# Substitutions in an antibody against a DUF3173 protein

An arginine sits between a lysine and an aspartate on one helical face of the target, a DUF3173 domain-containing protein from Bacillales. The binder is an antibody Fv. Every structure and effect described here comes from comparing computer predictions, and none is measured.

Target: MRKITVEKTARILNDFNISFTEGAVKSLVQRQLLKTVPLEYEKRRNSKYNFAIPIKTLGDFLRDKGFTDDEIKNALPYGVEI

Starting design: VH: EVQLQESGPSLVKPSQTLSLTCSVTGDSVARRDWSWIRKFPGNKLEYMGYITDEGDTHYHPSLKSRISITRDTSKNQHYLQLSSVTTEDTATYYCANRHGNYWGEGTLVTVSA VL: DIVLTQSPATLSVTPGDSVSLSCRASQSVSTLLHWYQQKSHESPRLLIKYAKHLQSGIPSRFSGSGSGTDFTLSINSVETEDFGMYFCQQTYQRTSTFGGGTKLEIK

Computed backbone of the complex, before any changes:
């Protein structure tokens, strides 16, 4: 529920000039810089991956890059808490 | 590379509805928030509103009674409709993503009797 | 609406000059203030996001600073390609607003 697809994660990191592709997001996951959770097959309508990134994990990653909570919330989908 | 292109009529008569299309290539319309912005004569920019990747809309209060932003994910397009136009709606209309790093070329719409 | 007041309205300079453009908000917008350039017959181009973060492909002579209500775009050693309009935008509100712009022109 409080998780975001790989595709949306890539878009958000692109907006912050951190990463520009889904492949780069997968590399961050492989390097254990982004934790993941399962994404069930029935809920993969808008994603081609069987995993997603928890919003808290993405928030922590962006804070470590020096972004404020206001900036992170501004980039996230409307209504999502960090 | 994400690219945006506006299309629609360049001349609209007062009281009619202005309808514009933004065609998106290089990304899916369903994965971003999309905005419409207009530039009046005299270089004043007005943020008109946006549609979210989940389909929710948010409009400038002064336009809320006249504006509609919609999308068609199968055509990879999003749309602006502005009803009951007057000559004060003459402007160059841009589509953009909400973050602001991708913009269309803009299309001049003149409202004239 | 949050009003953004840009000053000066017009700035006349010679290439090589260093300049600062001001944007003041009628209330705090935190760091949610962004800068665009628009040259004649072109679409706006995002220069700086979140007050200070230079966008990919934008020359390092551009920089931004500020938070709250007072923001500055600086151009170190203006080049001929830099002449045009500069706009600030706040996204603190869901339906954002733009400043009135500063025209950077050749002296």
């Amino acid at each position: 529920m409080r998780k975001i697809t790989v595709e949306k994660t890539a878009r958000i990191l692109n907006d912050f000039n951190i990463s520009f592709t889904e492949g780069a997001v997968k590399s961050l996951v492989q390097r254990q810089l982004l934790k993941t959770v399962p994404l069930e097959y029935e809920k993969r309508r808008n994603s081609k991956y069987n995993f997603a990134i928890p919003i808290k994990t993405l928030g922590d990653f962006l804070r470590d890059k020096g972004f404020t909570d206001d900036e992170i919330k501004n980039a996230l989908p409307y209504g999502v808490e960090i | 590379e994400v690219q945006l292109q506006e299309s629609g009529p360049s001349l609209v008569k007062p009281s009619q509805t202005l309808s514009l299309t933004c065609s998106v290539t290089g990304d899916s319309v369903a994965r971003r928030d999309w905005s419409w912005i207009r530039k009046f004569p005299g270089n004043k920019l007005e943020y008109m509103g946006y549609i979210t990747d989940e389909g929710d809309t948010h409009y400038h209060p002064s336009l809320k009674s006249r504006i509609s932003i919609t999308r068609d994910t199968s055509k990879n397009q999003h749309y602006l409709q502005l009803s009951s136009v007057t000559t004060e709606d003459t402007a160059t209309y841009y589509c953009a993503n909400r973050h602001g790093n991708y913009w269309g070329e803009g299309t001049l719409v003149t409202v004239s009797a | 609406d949050i009003v953004l007041t840009q000053s000066p309205a017009t700035l006349s300079v010679t290439p090589g000059d260093s300049v600062s453009l001001s944007c003041r908000a009628s209330q705090s917008v935190s760091t949610l203030l962004h800068w665009y350039q628009q040259k004649s017959h072109e679409s706006p181009r995002l220069l700086i996001k979140y007050a200070k973060h230079l966008q990919s492909g934008i020359p390092s002579r551009f920089s931004g600073s500020g938070s709250g209500t007072d923001f500055t775009l600086s151009i170190n050693s203006v080049e001929t390609e830099d002449f045009g309009m500069y706009f600030c935008q706040q996204t603190y509100q869901r339906t954002s607003t733009f400043g009135g712009g500063t025209k950077l022109e050749i002296k």

Residues marked heavy or light are the antibody's, numbered sequentially along each chain; unmarked residues are the target's. Each design is built on the best one so far, called the reference.

## The light chain at Asn74 and Tyr78

Light Tyr50, in CDR-L2, rests against Phe16, Glu71 and Asn74 and hydrogen-bonds to Asn74. If the binder carried light Tyr50Asp, would its predicted binding get stronger? No, it would weaken sharply, and no reliable complex emerges. Aspartate probably fails to cover this patch and brings a negative charge close to Glu71.

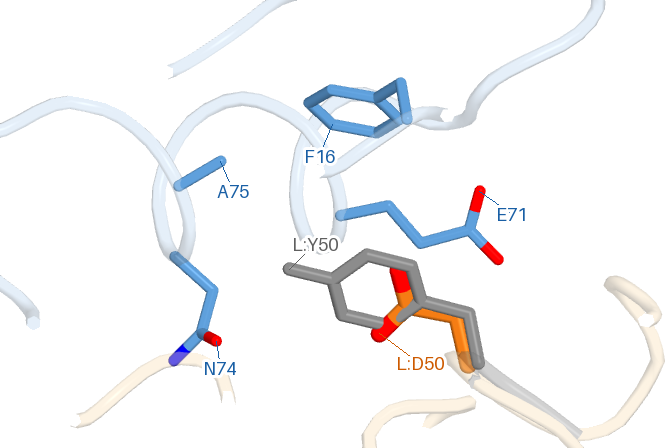
Light Tyr50Asp near Phe16, Glu71 and Asn74, with the old side chain gray, the new one orange and target residues blue. These views use one predicted model apiece and draw its polar contacts as dashes; only those that persist from model to model count as bonds in the text.

Light Arg94, in CDR-L3, lies against Tyr78 and hydrogen-bonds to it. How does light Arg94His change predicted affinity? It probably leaves it unchanged. Histidine keeps the packing without the hydrogen bond, suggesting that the bond adds little.

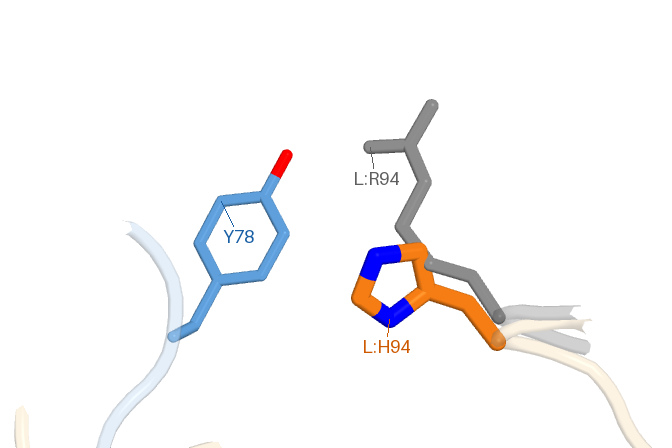
Light Arg94His beside Tyr78.

Is it correct to say that light Arg94Pro, replacing that same partner of Tyr78, outperforms the reference in predicted binding? No, performance is on par. Proline makes no lasting contact with the target, so even the packing seems dispensable.

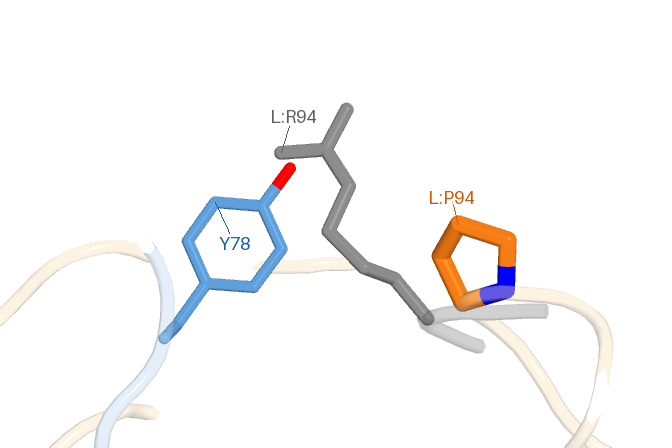
Light Arg94Pro and the target's Tyr78.

Heavy Asp33, in CDR-H1, has no stable target contact, while light Tyr50 and light Arg94 hold the patches just described. Would heavy Asp33Leu/light Tyr50Phe/light Arg94Ile lose grip in the model? No, its grip stays about the same. The leucine finds no steady partner, the isoleucine meets Tyr78, and the phenylalanine keeps the ring's packing without the hydrogen bond. The ring may matter more than its hydroxyl.

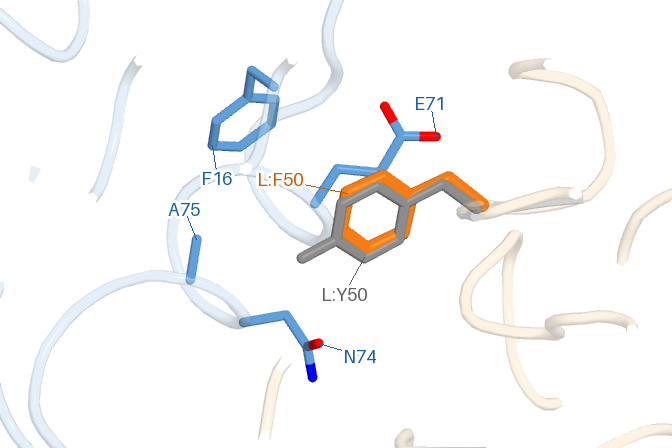
Light Tyr50Phe among Phe16, Glu71, Asn74 and Ala75.

True or false: light Arg94Ile alone, removing the arginine from Tyr78, would beat the reference in predicted binding. False, the two would roughly tie. Isoleucine leans on Tyr78, but this position appears indifferent to quite varied side chains.

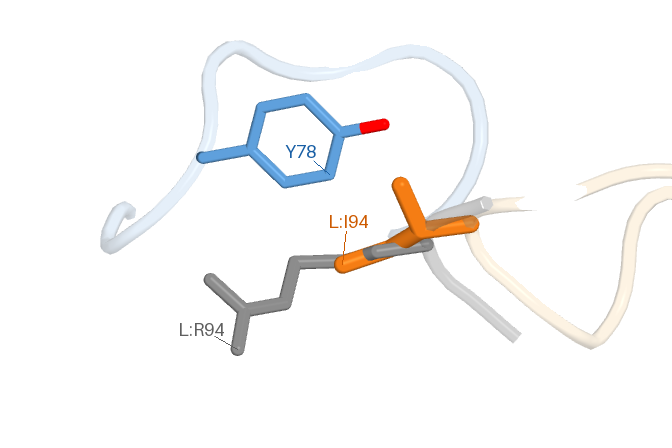
Light Arg94Ile next to Tyr78.

## The heavy chain at Asp15 and Lys8

Heavy His99, in CDR-H3, touches Asp15 and hydrogen-bonds to its backbone. Would heavy His99Met strengthen predicted binding? Yes, and this design becomes the reference. Methionine gives up the hydrogen bond but reaches both Asp15 and Ala75. Its flexible, nonpolar chain likely fits the space between the two helices better.

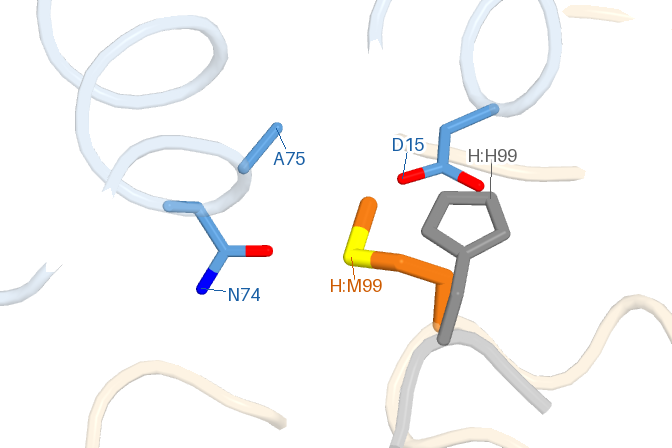
Heavy His99Met near Asp15, Asn74 and Ala75.

In this reference, heavy Asp53 of CDR-H2 forms salt bridges with Lys8 and Arg11, and heavy Asn101 of CDR-H3 grazes Asp15. How does heavy Asp53Glu/Asn101Gly change predicted affinity? It probably raises it, and both substitutions carry forward. The glutamate pairs only with Lys8, and the glycine has no steady contact. Heavy Asp27 now pairs with Arg11, while heavy Arg31 presses against Arg11 despite their like charges. The gain may come from this rearrangement, but neither substitution can be credited alone.

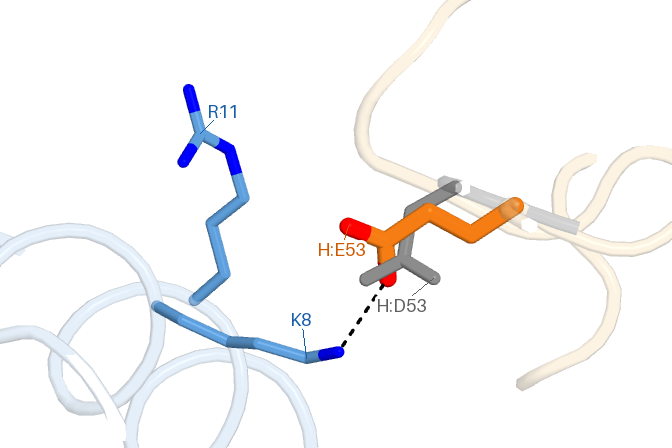
Heavy Asp53Glu with Lys8 and Arg11.

## Around Asp70, Glu71 and Ala75

In CDR-L1, light Ser30 hydrogen-bonds to Asp70, and light Leu32 covers Asp70, Glu71 and Asn74. Light Tyr50 now also touches Phe67 and bonds to the Glu71 backbone. Does light Ser30His/Leu32Ile/Tyr50Phe outperform the reference in predicted binding? No, it is on par. Histidine keeps the Asp70 bond, isoleucine loses touch with Asn74, and phenylalanine keeps the packing without either hydrogen bond. Again the ring seems sufficient.

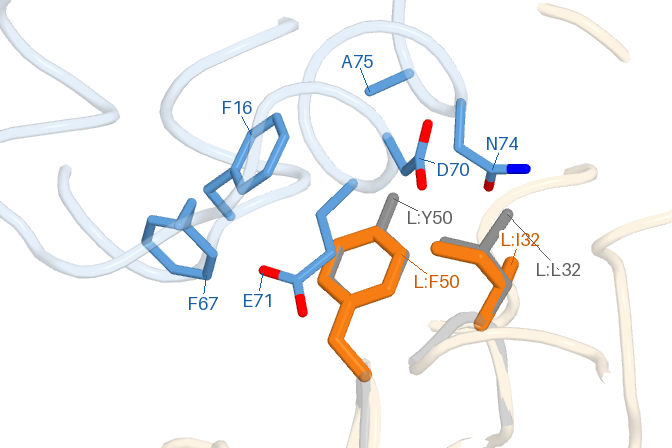
Light Tyr50Phe and light Leu32Ile near Phe16, Phe67, Asp70, Glu71 and Asn74.

Heavy Asp27, in CDR-H1, pairs with Arg11, and light Leu32 and light Tyr50 flank Glu71 and Asn74. Would heavy Asp27Gln/light Leu32Phe/light Tyr50Lys lose grip in the model? Yes, its grip would loosen greatly, leaving no trustworthy pose. Loss of the light Tyr50 ring is a plausible cause, as with aspartate, though the bulkier phenylalanine or the missing acid could contribute.

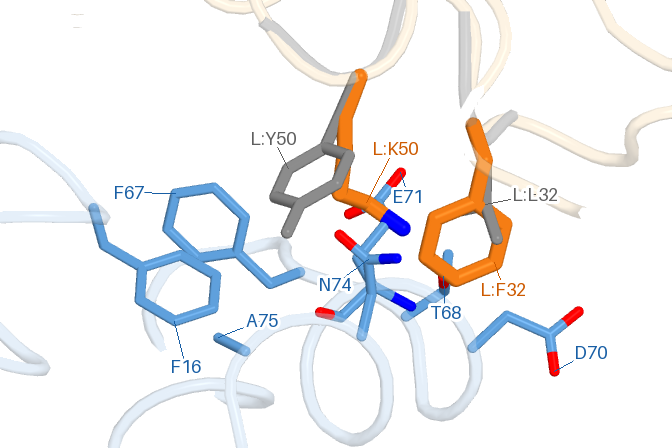
Light Tyr50Lys and light Leu32Phe, overlaid on the earlier design's pose, near Phe16, Asp70, Glu71 and Asn74.

Heavy Met99 contacts Asp15 and Ala75, light Ser30 bonds to Asp70, and light Thr91 of CDR-L3 bonds to Asn74 through both backbone and side chain. True or false: heavy Met99Arg/light Ser30Asp/light Thr91Ser would beat the reference in predicted binding. False, it would fall far short, and the model cannot place it with confidence. Arginine may fit poorly against Ala75, and the new aspartate may repel Asp70, but these effects cannot be separated.

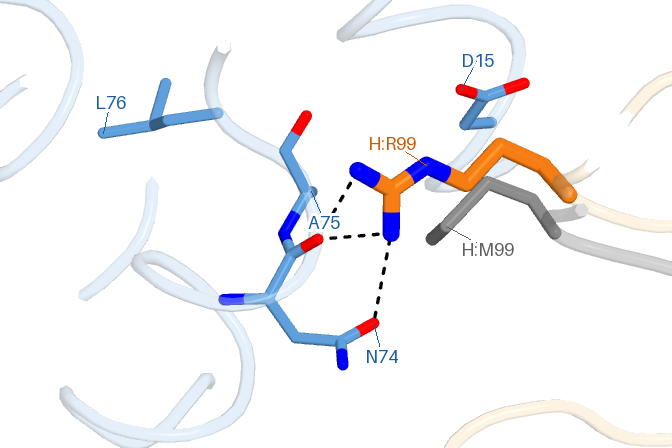
Heavy Met99Arg near Asp15, Asn74, Ala75 and Leu76.

Would heavy Met99His alone, undoing the methionine that spans Asp15 and Ala75, strengthen predicted binding? No, it would weaken instead. Histidine touches only Asp15, and several heavy-chain contacts around Lys8, Arg11 and Asn14 shift. The reversal supports the idea that methionine fills this space better.

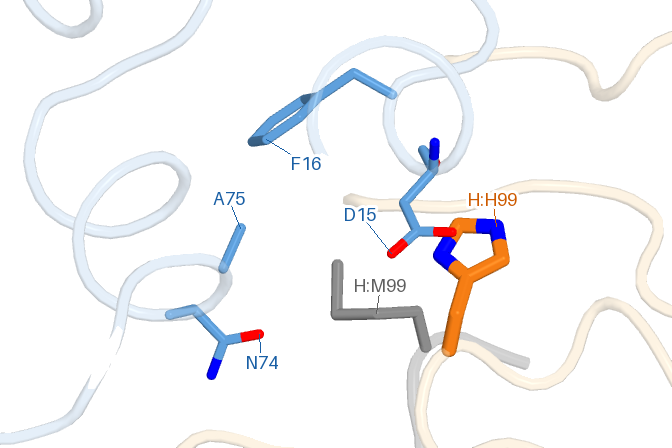
Heavy Met99His among Asp15, Phe16, Asn74 and Ala75.

## Along Lys8, Arg11 and Asn14

Heavy Asp27 pairs with Arg11, heavy Glu53 pairs with Lys8, and light Arg94 rests on Tyr78. How does heavy Asp27Thr/heavy Glu53Asp/light Arg94Gln change predicted affinity? It probably lowers it. Threonine makes no steady contact, aspartate bridges Lys8 and Arg11, and glutamine only brushes Tyr78. Heavy Arg31 leaves Arg11 for Glu22. Given the tolerance at light position 94, the heavy substitutions are the likelier cause.

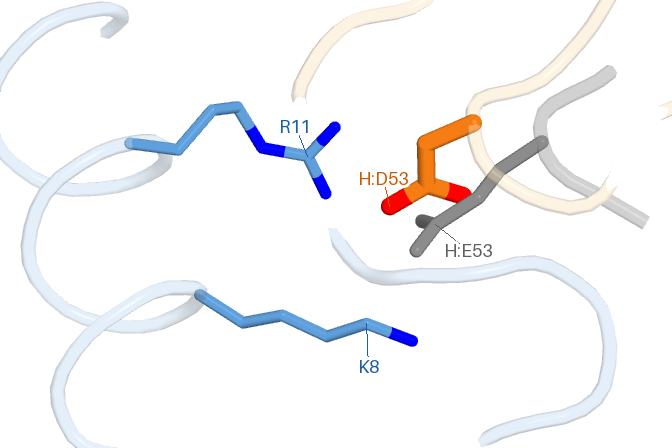
Heavy Glu53Asp facing Lys8 and Arg11.

Heavy Tyr102, in CDR-H3, hydrogen-bonds to Asn14. Is it correct to expect heavy Tyr102Arg to bind better than the reference? No, it is predicted to underperform. Arginine finds no stable partner, and other contacts with Arg11, Asn14 and Phe67 disappear. The tyrosine may both engage Asn14 and steady the neighboring loops.

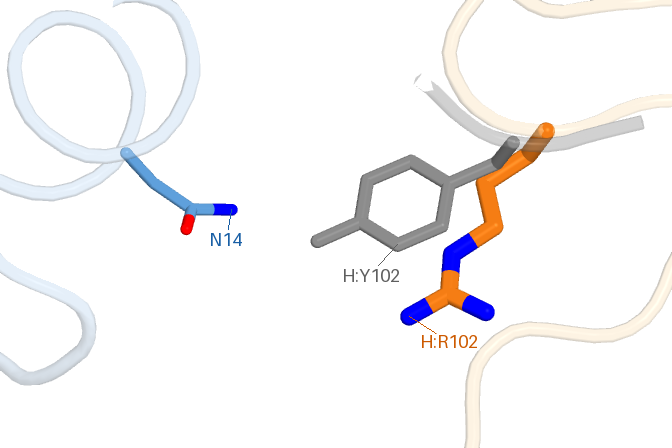
Heavy Tyr102Arg near Asn14.

## The Phe67 loop and the Arg11 helix

Light His53, in CDR-L2, lies against Phe67. Would light His53Leu lose grip in the model? No, its grip stays about the same. Leucine settles on Phe16 instead, and the light Leu54 backbone bonds to Asn17. These gains may offset the heavy chain's lost links to Arg11, Asn14 and Asp15.

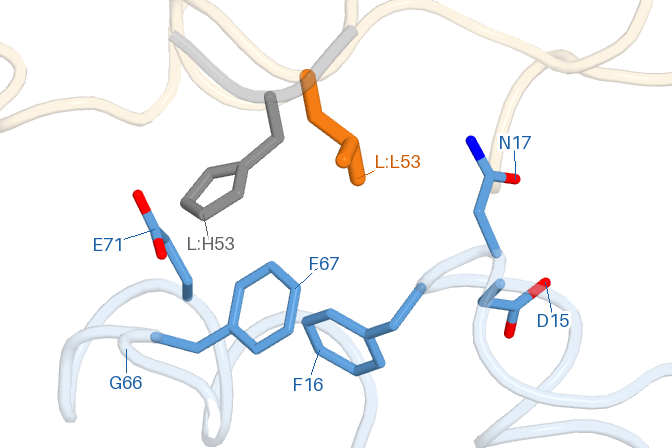
Light His53Leu near Phe16, Asn17 and Phe67.

Heavy Arg31, in CDR-H1, crowds Arg11, heavy Met99 spans Asp15 and Ala75, and light His53 touches Phe67. True or false: heavy Arg31Asn/heavy Met99His/light His53Arg would beat the reference in predicted binding. False, it would underperform. Asparagine stays against Arg11, and histidine reaches both Asp15 and Ala75. The new arginine keeps Phe67 while adding a salt bridge to Glu71 and a bond to the Gly66 backbone. These contacts do not explain the decline, but heavy Met99His is unfavorable alone and may account for it.

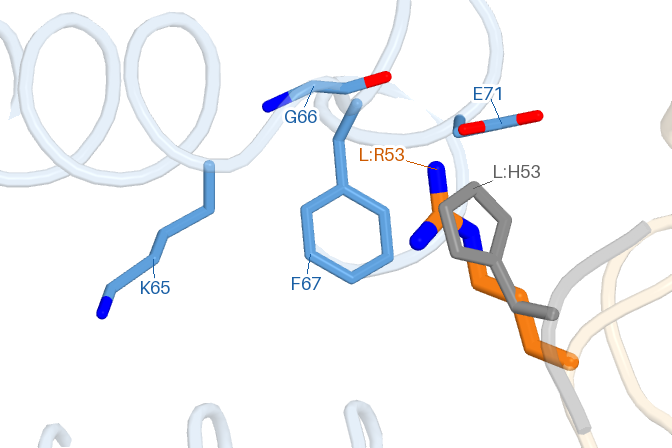
Light His53Arg near Gly66, Phe67 and Glu71.

The reference still has heavy Arg31 against Arg11, heavy Glu53 paired with Lys8, and heavy Gly101 without a steady contact. Would heavy Arg31His/Glu53Asp/Gly101Asn strengthen predicted binding? Yes, and it becomes the reference. Histidine lies against Glu7 and Arg11, aspartate both packs and pairs with Lys8, and asparagine skims Asp15. Two of these substitutions restore starting residues, so only heavy His31 separates this design from the earlier, lower-ranked heavy His99Met design. A mostly neutral ring probably suits Arg11 better than another positive charge does.

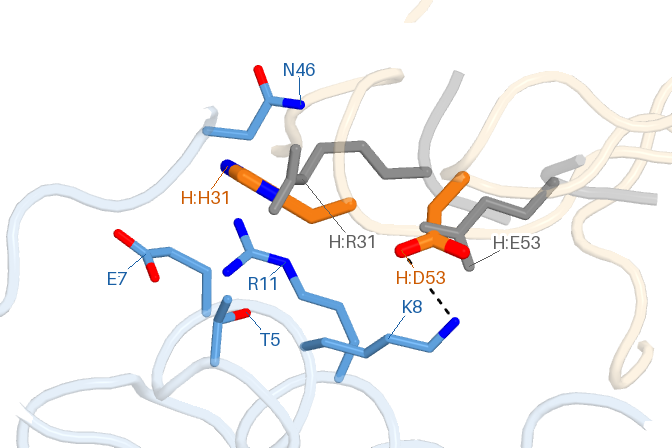
Heavy Arg31His and heavy Glu53Asp near Glu7, Lys8 and Arg11.

## What the target asks of a binder

The best design overall differs from the start only by heavy Arg31His/His99Met. It has a confidently modelled interface and is predicted to bind far better.

Final design: VH: EVQLQESGPSLVKPSQTLSLTCSVTGDSVAHRDWSWIRKFPGNKLEYMGYITDEGDTHYHPSLKSRISITRDTSKNQHYLQLSSVTTEDTATYYCANRMGNYWGEGTLVTVSA VL: DIVLTQSPATLSVTPGDSVSLSCRASQSVSTLLHWYQQKSHESPRLLIKYAKHLQSGIPSRFSGSGSGTDFTLSINSVETEDFGMYFCQQTYQRTSTFGGGTKLEIK

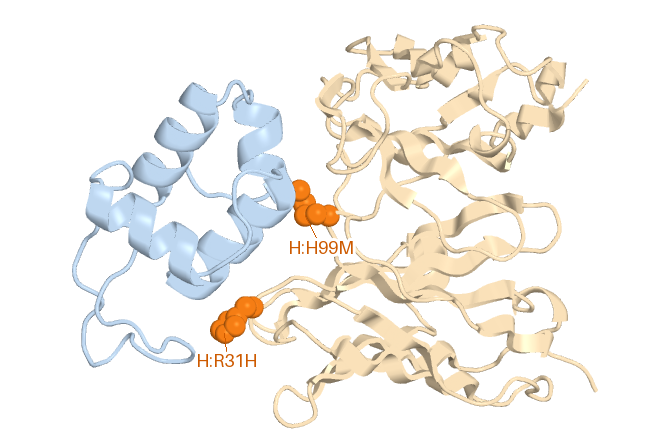
The final complex, with the target pale blue, the binder pale orange and side chains that differ from the start as orange spheres.

The predictions favor an aromatic ring at light position 50 over Phe16, Phe67, Glu71 and Asn74, with the hydroxyl apparently optional. They also favor methionine at heavy 99 between Asp15 and Ala75, histidine at heavy 31 against Glu7 and Arg11, and tyrosine at heavy 102 for Asn14.

Acids at heavy 27 and 53 complement Arg11 and Lys8, although neither is tested alone and the preferred length at heavy 53 is unsettled. Light Ser30, light Leu32 and light Thr91 add contacts with Asp70, Glu71 and Asn74. Light 94 tolerates varied side chains, and light 53 accepts leucine.

The predictions argue against aspartate at light 50, histidine at heavy 99 and arginine at heavy 102. Lysine at light 50, arginine at heavy 99 and aspartate at light 30 are also suspect, though each appears only alongside other substitutions.